# Mutating a nanobody against CbiG

How does a binder grip a surface that mixes greasy side chains, charges of both signs and an exposed strand of backbone? That is the problem posed by this site on CbiG, a cobalamin biosynthesis protein from Tritonibacter multivorans. Every structure and outcome here comes from computer prediction, with nothing measured at the bench.

The target sequence: MICAGLGLNSAVTADELAELLAQAPQRPEQIAILRSKQTVQGFTAFASLCPIKVIALDETEIVGEQVLTHSERVFARFGTGSVAEALALVAARLSTEPPAQAQLLGPRLISSSGHATLALAATTPAETQT

The starting nanobody: QVQLVESGGGLAKPGGSLRLSCVATGTLSRITDMGWYRQAPGKDRELVAEISEDGTTKYADSVKGRFTISRDDAKNAVYLQMSDLKSEDTAVYYCNITEERRLHGRLGDYLYWGQGTRVTVSS

Here is the predicted structure of the unmutated complex.
């Protein structure tokens, strides 16, 4: 299963989010955002027309996620190096019952304005360890 | 595909009334919260009213005693009865629905937003 994580600020537009999703190298089956961002105008307009399921996750659920981006500013605020990459990993791991392992499919994408970021993660094959 | 369809907005005079409706189309399993938000030009989107699965309601202070939220789970619908309308109630009103994610240890909710219905209160 492929899941996206979406990081955004209050200045984002719905057109930017749609364009950013269209740039993804693979189509995600689910998109995760922070619950604290669920009322941002550009996001709510995007979500009202989005055919992909959207999931709200709490900030506490992404703390400590090991990601490719190492932003010290983001780590100080959220406890991870990248909100988008962390959301993608958490969403992918918890897309199955029981939870699967997941990995990022590459570095995050950034919208042309810089107001939004998108990361993709996929479930990985089960490991043989016990 | 789930879509939320709002209706009932329009033009009202101060002291007037409007009833907003929002119906979810498509298949939903378990709706936890349903609510109404509004956004006036140049302002952030704010909560107006929310109703939980057990019928518990929450209102913004600015609308308490004037607005009433209700839900009809058989129709996947949420309603906002607006009375004693004021000019500061002028905004686009958005329906929001959350759906329980059916994984054990419930983590996160599915989010749905409507496209909005405009309410204008003018003398």
């Amino acid at each position: 299963m492929i899941c996206a994580g979406l990081g955004l600020n209050s200045a984002v537009t719905a057109d930017e989010l749609a364009e950013l999703l269209a740039q993804a190298p693979q189509r995600p089956e689910q998109i995760a955002i922070l619950r604290s961002k669920q009322t941002v105008q550009g996001f709510t307009a995007f979500a009202s027309l989005c055919p992909i399921k959207v999931i709200a996750l709490d900030e506490t659920e992404i703390v400590g996620e090991q990601v490719l981006t190492h932003s010290e500013r983001v780590f100080a605020r959220f406890g991870t190096g990248s909100v988008a990459e962390a959301l993608a990993l958490v969403a992918a791991r918890l897309s199955t019952e029981p939870p699967a392992q997941a990995q990022l499919l590459g570095p995050r994408l950034i919208s042309s304005s810089g107001h939004a970021t998108l990361a993709l993660a996929a479930t990985t094959p089960a490991e043989t360890q016990t | 595909q789930v879509q939320l369809v709002e209706s009932g907005g329009g033009l009202a005079k101060p002291g007037g009334s409007l009833r907003l409706s929002c119906v979810a189309t498509g298949t939903l399993s378990r709706i936890t919260d349903m609510g109404w938000y509004r956004q006036a030009p140049g302002k952030d989107r704010e909560l107006v009213a929310e109703i939980s699965e057990d019928g518990t309601t929450k209102y913004a202070d600015s609308v308490k005693g004037r607005f009433t939220i209700s839900r009809d789970d058989a129709k996947n619908a949420v309603y906002l009865q607006m009375s004693d309308l004021k000019s500061e109630d002028t905004a686009v009103y958005y329906c929001n629905i959350t759906e329980e994610r059916r994984l054990h240890g419930r983590l996160g909710d599915y989010l749905y937003w409507g496209q909005g219905t405009r309410v204008t209160v003018s003398s």

Numbering runs sequentially along each chain, without an antibody scheme. In the starting model, the binder's CDR3 loop lies along a target strand, with its Asp109 and Leu111 making backbone hydrogen bonds to the target's Ala56 and Val54. The binder's framework residues Arg45 and Trp113 rest against the target's Thr44. Each round mutates the running best, initially this design, and is compared with it.

1. Q: What do Leu107Val and Tyr110Thr do to affinity for the target? A: They are predicted to reduce it. The binder's Leu107 only grazes the target's Leu57 and Glu61, while Tyr110 lies against the target's Lys53 and Ile55. The variant has no reliable pose. Threonine may be too small to replace the ring, but either mutation could be responsible.

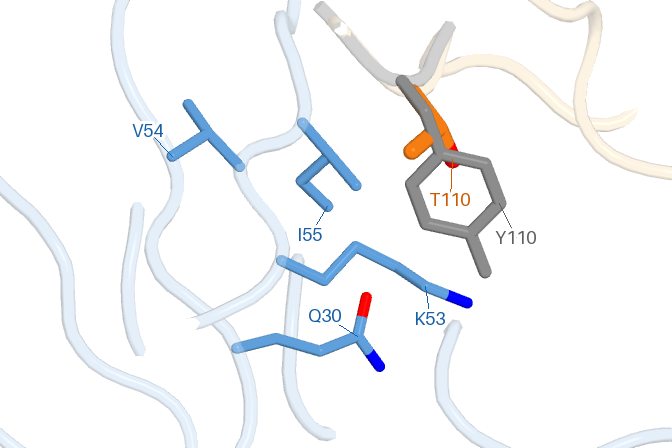
Tyr110Thr near the target's Lys53 and Ile55, with the old side chain gray, the new one orange and target residues blue. Each close-up shows one of several predicted models, with close polar atoms joined by dashes; the description keeps to bonds found in a majority of the models.

2. Q: Would you keep the variant with Leu103Phe and Asp109Arg, or drop it? A: Drop it; predicted binding suffers badly. The binder's Leu103 is marginal to the interface, but Asp109 forms a salt bridge with the target's Arg35. Arginine would put positive charge against positive charge. That is a plausible cause, though the mutations come together and the model finds no trustworthy pose.

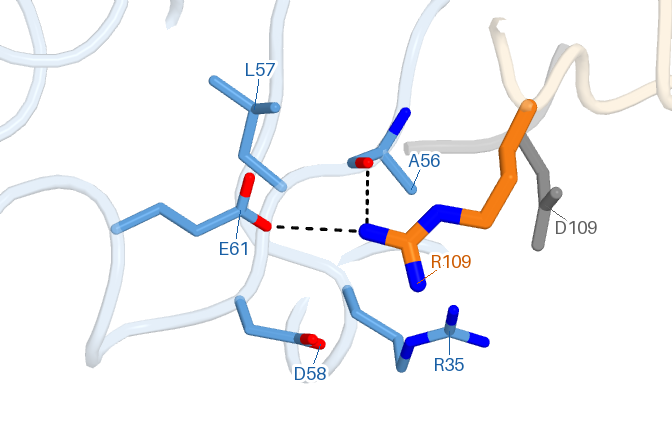
Asp109Arg with the target's Arg35, Ala56 and Asp58.

3. Q: After Gly108Gln and Asp109Phe, how well does this binder bind? A: Probably less well than before, the model says. The binder's Gly108 skims the target's Ile55, Ala56 and Leu57, a nonpolar patch that may not suit glutamine. Phenylalanine, meanwhile, offers the target's Arg35 no polar partner. The pose is too uncertain to tell these explanations apart.

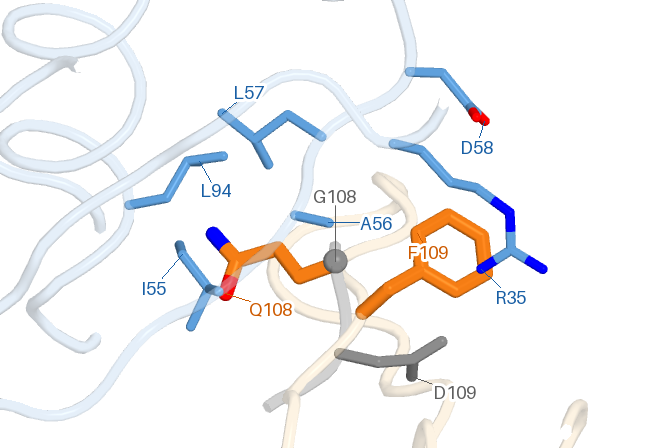
Asp109Phe and Gly108Gln with the target's Arg35, Ile55, Ala56 and Leu57.

4. Q: How do Glu99Thr and Leu107Pro affect affinity? A: Predicted affinity falls sharply. The binder's Glu99 only brushes the target's Lys53, and Leu107 also contributes little, so the old contacts don't explain the drop. Proline might distort the loop, but no dependable pose emerges to check. The starting design remains the running best.

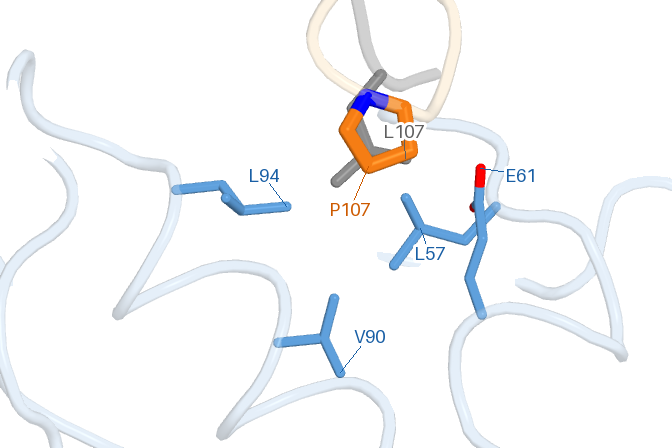
Leu107Pro with the target's Leu57, Glu61 and Leu94.

5. Q: Keep or drop Leu107Tyr with Asp109Tyr? A: Keep them; predicted binding improves, and this becomes the running best. The binder's Tyr107 sits as lightly as leucine did. Tyr109 gives up the salt bridge but hydrogen-bonds to the target's Arg35, packs against Arg35 and Ala56, and retains the backbone bond to Ala56. Elsewhere, framework contacts rearrange, with the binder's Arg45 gaining a hydrogen bond to the target's Ser48. This round alone cannot divide the credit.

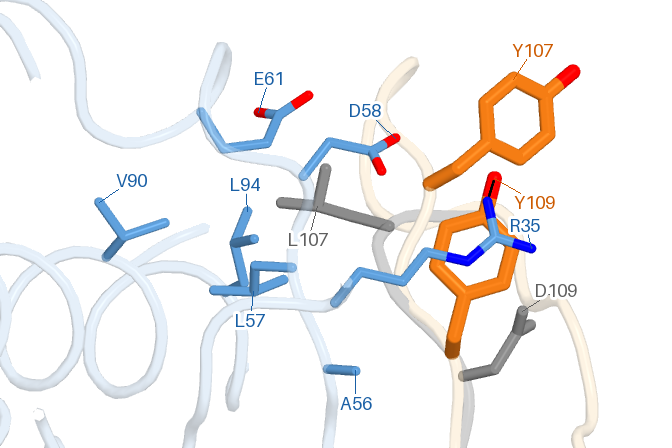
Asp109Tyr and Leu107Tyr with the target's Arg35, Ala56, Leu57 and Glu61.

6. Q: After the reversal Tyr109Asp, how well does the binder bind? A: Probably far less well, with no convincing pose predicted. The binder's Tyr107 is still present, so this isolates Tyr109 as important in this background. The inference is that a ring lying against the target's Arg35, tipped with a hydrogen-bonding hydroxyl, serves better than an opposite charge alone.

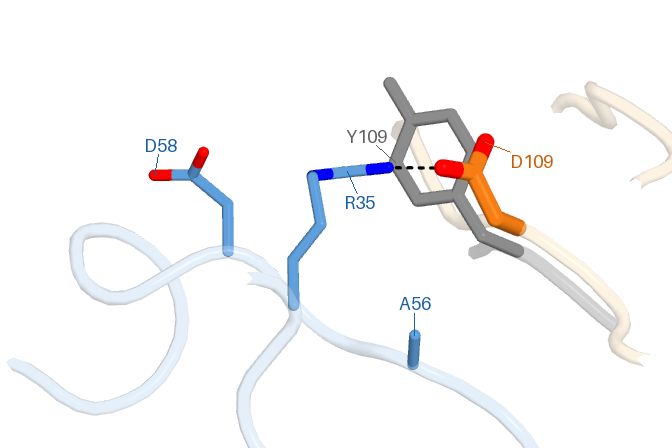
Tyr109Asp with the target's Arg35, Ala56 and Asp58.

7. Q: What do Asp33Ser and Leu111Gly do to affinity? A: They reduce it greatly in the prediction, and the pose becomes unreliable. The binder's Asp33, in CDR1, has only slight contact with the target's Arg35. Leu111 nestles against the target's Gln38, Phe43 and Val54. Glycine would remove that packing and loosen the backbone, making it the likelier culprit, though it is not tested alone.

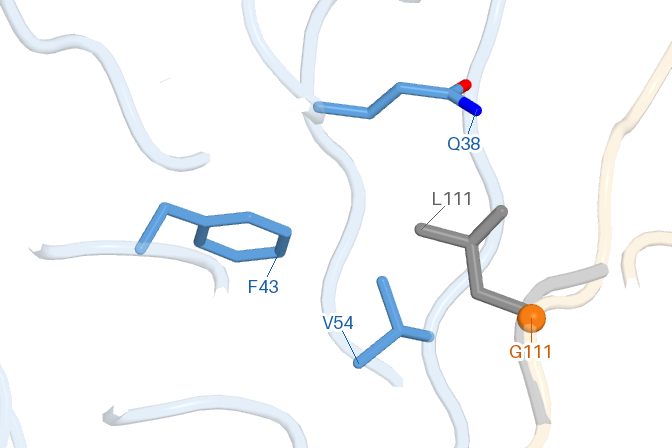
Leu111Gly, laid onto the earlier design's pose, with the target's Gln38, Phe43 and Val54.

8. Q: Would you keep Gly108Val or drop it? A: Keep it; modelled binding improves, making this the running best. Where glycine hardly reached the target's Ile55 and Leu57, valine packs against both. A compact, greasy side chain seems to fit this patch, and valine's liking for extended backbone may help. The binder's Thr98 also gains a hydrogen bond to the target's Gln38, while Leu111 stops packing against the target's Val54.

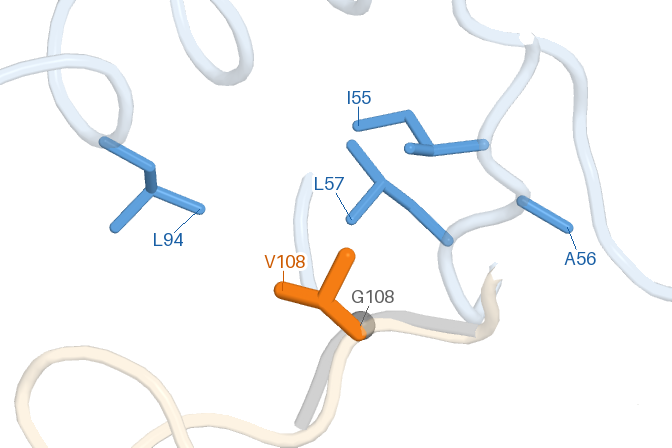
Gly108Val with the target's Ile55, Ala56 and Leu57.

9. Q: How well does the binder bind after Tyr107Trp and Leu111Val? A: Probably less well, according to the model. Tryptophan stays at the margin of the interface despite its size. The binder's Val111 holds the backbone bond to the target's Val54 and packs there, but loses leucine's contacts with the target's Gln38 and Phe43. Valine may simply be too short, although the tryptophan could share the blame.

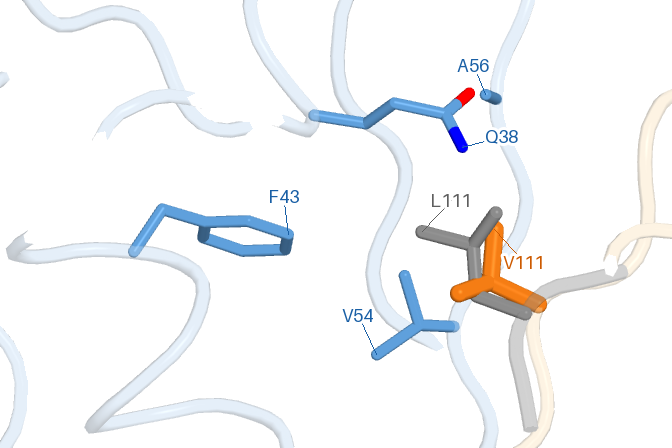
Leu111Val with the target's Gln38, Phe43 and Val54.

10. Q: What does Arg106Ala do to affinity? A: It leaves predicted affinity about the same. The binder's Arg106 forms a salt bridge with the target's Glu61 and leans on Glu61 and Leu94; alanine keeps only the Leu94 contact. The bridge apparently adds little, perhaps because pairing the charges costs them water and flexibility. The running best keeps arginine.

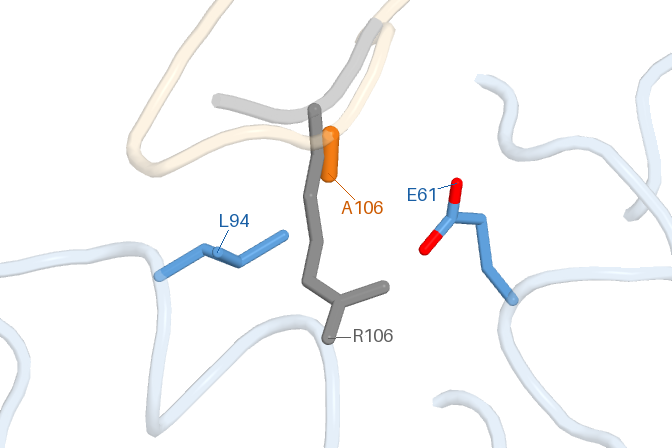
Arg106Ala with the target's Glu61 and Leu94.

11. Q: Is His104Leu one to keep or drop? A: Drop it; computed binding suffers. The binder's His104 sits against the target's Leu94, Glu97 and Pro99, hydrogen-bonding to Glu97 and the backbone of Thr96. Leucine still touches Leu94 and Pro99 but cannot make those bonds, which suggests this spot needs a polar group. The binder's Tyr109 also loses its hydrogen bond to the target's Arg35.

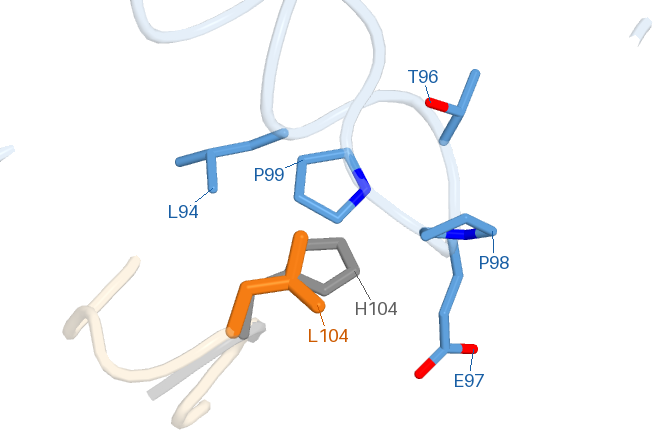
His104Leu with the target's Leu94, Thr96, Glu97 and Pro99.

12. Q: After Arg106Val and Tyr110Phe, how well does it bind? A: Probably better, by prediction, so both mutations enter the running best. The binder's Val106 packs against the target's Glu61 and Leu94 without a salt bridge. Phe110 covers the target's Lys53 and Ile55 as tyrosine did, suggesting the hydroxyl is dispensable. A salt bridge present by now between the binder's Asp33 and the target's Arg35 also disappears. The contacts don't account for the gain, and neither mutation can claim it alone.

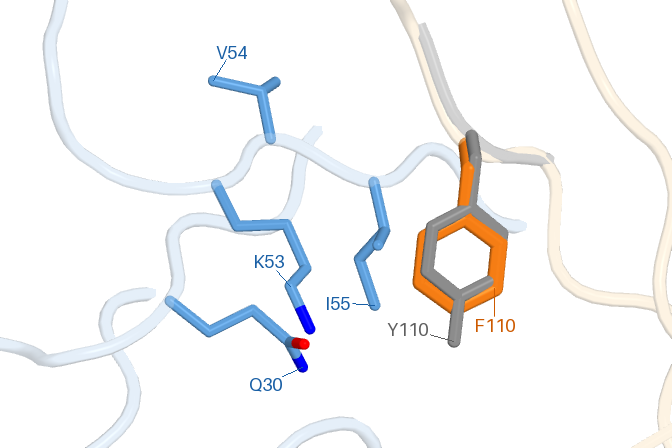
Tyr110Phe with the target's Lys53 and Ile55.

13. Q: What happens to affinity with His104Ser? A: Predicted affinity hardly moves. Serine gives up histidine's bond to the target's Thr96 and much of its packing, but still hydrogen-bonds to the target's Glu97 and touches Pro99. Set beside the leucine result, this suggests the Glu97 bond matters more than bulk. Histidine stays in the running best.

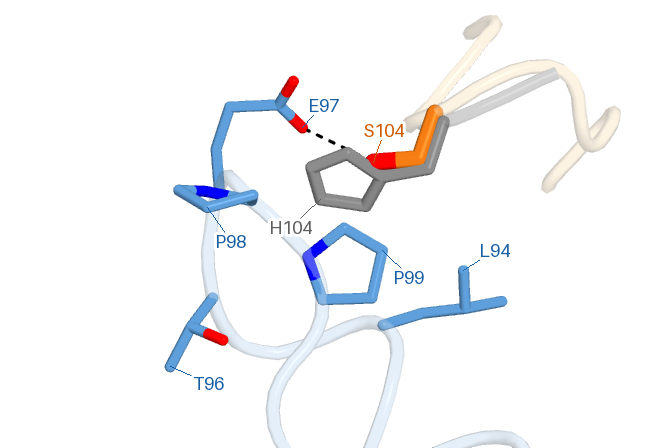
His104Ser with the target's Thr96, Glu97 and Pro99.

14. Q: Would you keep or drop Ser29Phe? A: Either way; predicted binding doesn't really shift. This CDR1 position makes no lasting contact with the target as serine or phenylalanine, so the added ring presumably has nothing to grip. It is not carried forward.

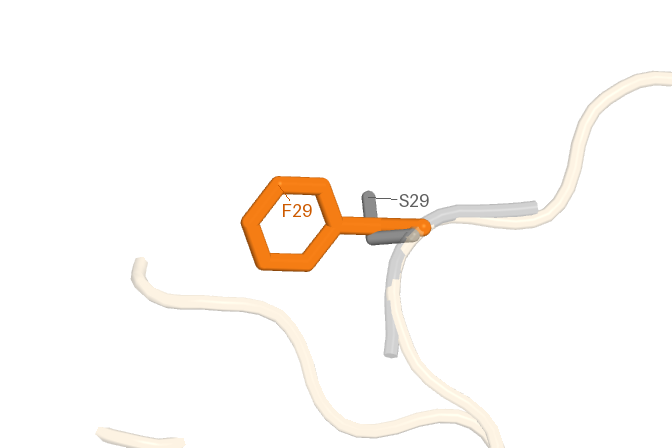
Ser29Phe, with no target residue close enough to be drawn.

15. Q: How well does the binder bind after Val106Pro? A: Probably far less well, the model finds. Proline touches the target's Glu61 and Leu94 just as valine does, and the binder's His104 merely loses contact with the target's Pro98. That hardly explains so large a fall. Since arginine, alanine and valine are all tolerated here, proline's constrained backbone is a reasonable suspect.

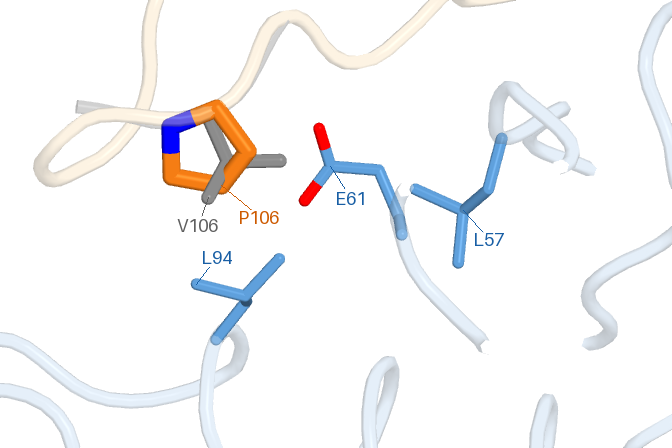
Val106Pro with the target's Leu57, Glu61 and Leu94.

16. Q: What does Tyr109Lys do to affinity? A: It cuts predicted affinity steeply. Lysine preserves the backbone bond to the target's Ala56 and still touches the target's Arg35, but loses the hydrogen bond to Arg35 and the packing against Ala56. It also brings positive charge close to that arginine. Repulsion probably adds to the cost of losing the ring, echoing the arginine variant in round 2.

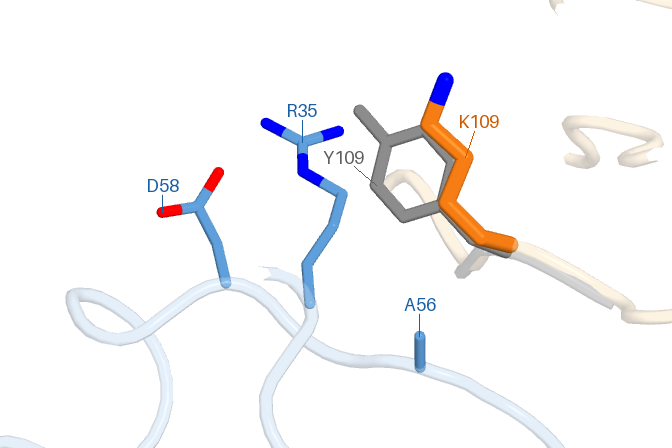
Tyr109Lys with the target's Arg35, Ala56 and Asp58.

17. Q: Keep or drop Thr56Arg with His104Ser? A: Either way; modelled binding stays about level. The binder's position 56, in CDR2, has no consistent target contact before or after. Its Ser104 again keeps the hydrogen bond to the target's Glu97 and the contact with Pro99, in line with round 13. The running best is unchanged.

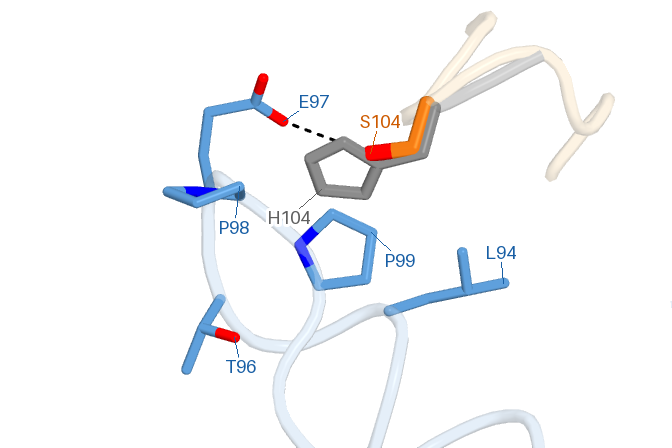
His104Ser with the target's Leu94, Glu97 and Pro99.

The overall best is the round 12 design, carrying Arg106Val, Leu107Tyr, Gly108Val, Asp109Tyr and Tyr110Phe. It has a confidently modelled interface and is predicted to bind far better than the starting nanobody.

Its sequence: QVQLVESGGGLAKPGGSLRLSCVATGTLSRITDMGWYRQAPGKDRELVAEISEDGTTKYADSVKGRFTISRDDAKNAVYLQMSDLKSEDTAVYYCNITEERRLHGVYVYFLYWGQGTRVTVSS

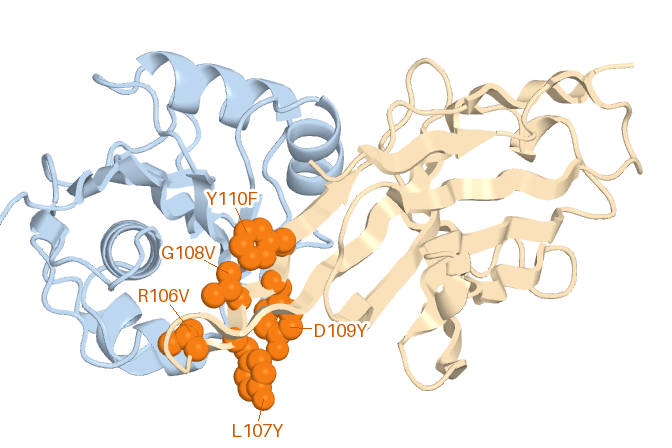
The whole final complex, with the target pale blue, the binder pale orange and side chains that differ from the start as orange spheres.

What does this target want from a binder? The predictions favor a CDR3 that pairs its backbone with the target's Val54 and Ala56 and covers the surrounding surface. The clearest preferences are tyrosine at binder position 109, packing and hydrogen-bonding against the target's Arg35, and valine at 108, against the target's Ile55 and Leu57. Position 104 favors a hydrogen-bonding partner for the target's Glu97, either histidine or serine.

Less certainly, because the evidence comes from paired mutations, the predictions favor an aromatic ring at 110 over the target's Lys53 and Ile55, and leucine at 111 reaching the target's Gln38 and Phe43. Position 106 does well with a small nonpolar side chain beside the target's Leu94 and needs no salt bridge. The binder's Arg45 and Trp113 support the interface around the target's Thr44 and Ser48, though neither is mutated here.

The predictions disfavor positive charge or a return to aspartate at 109, leucine at 104 and proline at 106. Proline at 107 and smaller side chains at 110 or 111 are suspect too, while new side chains away from the interface, at binder positions 29 and 56, bring no predicted benefit.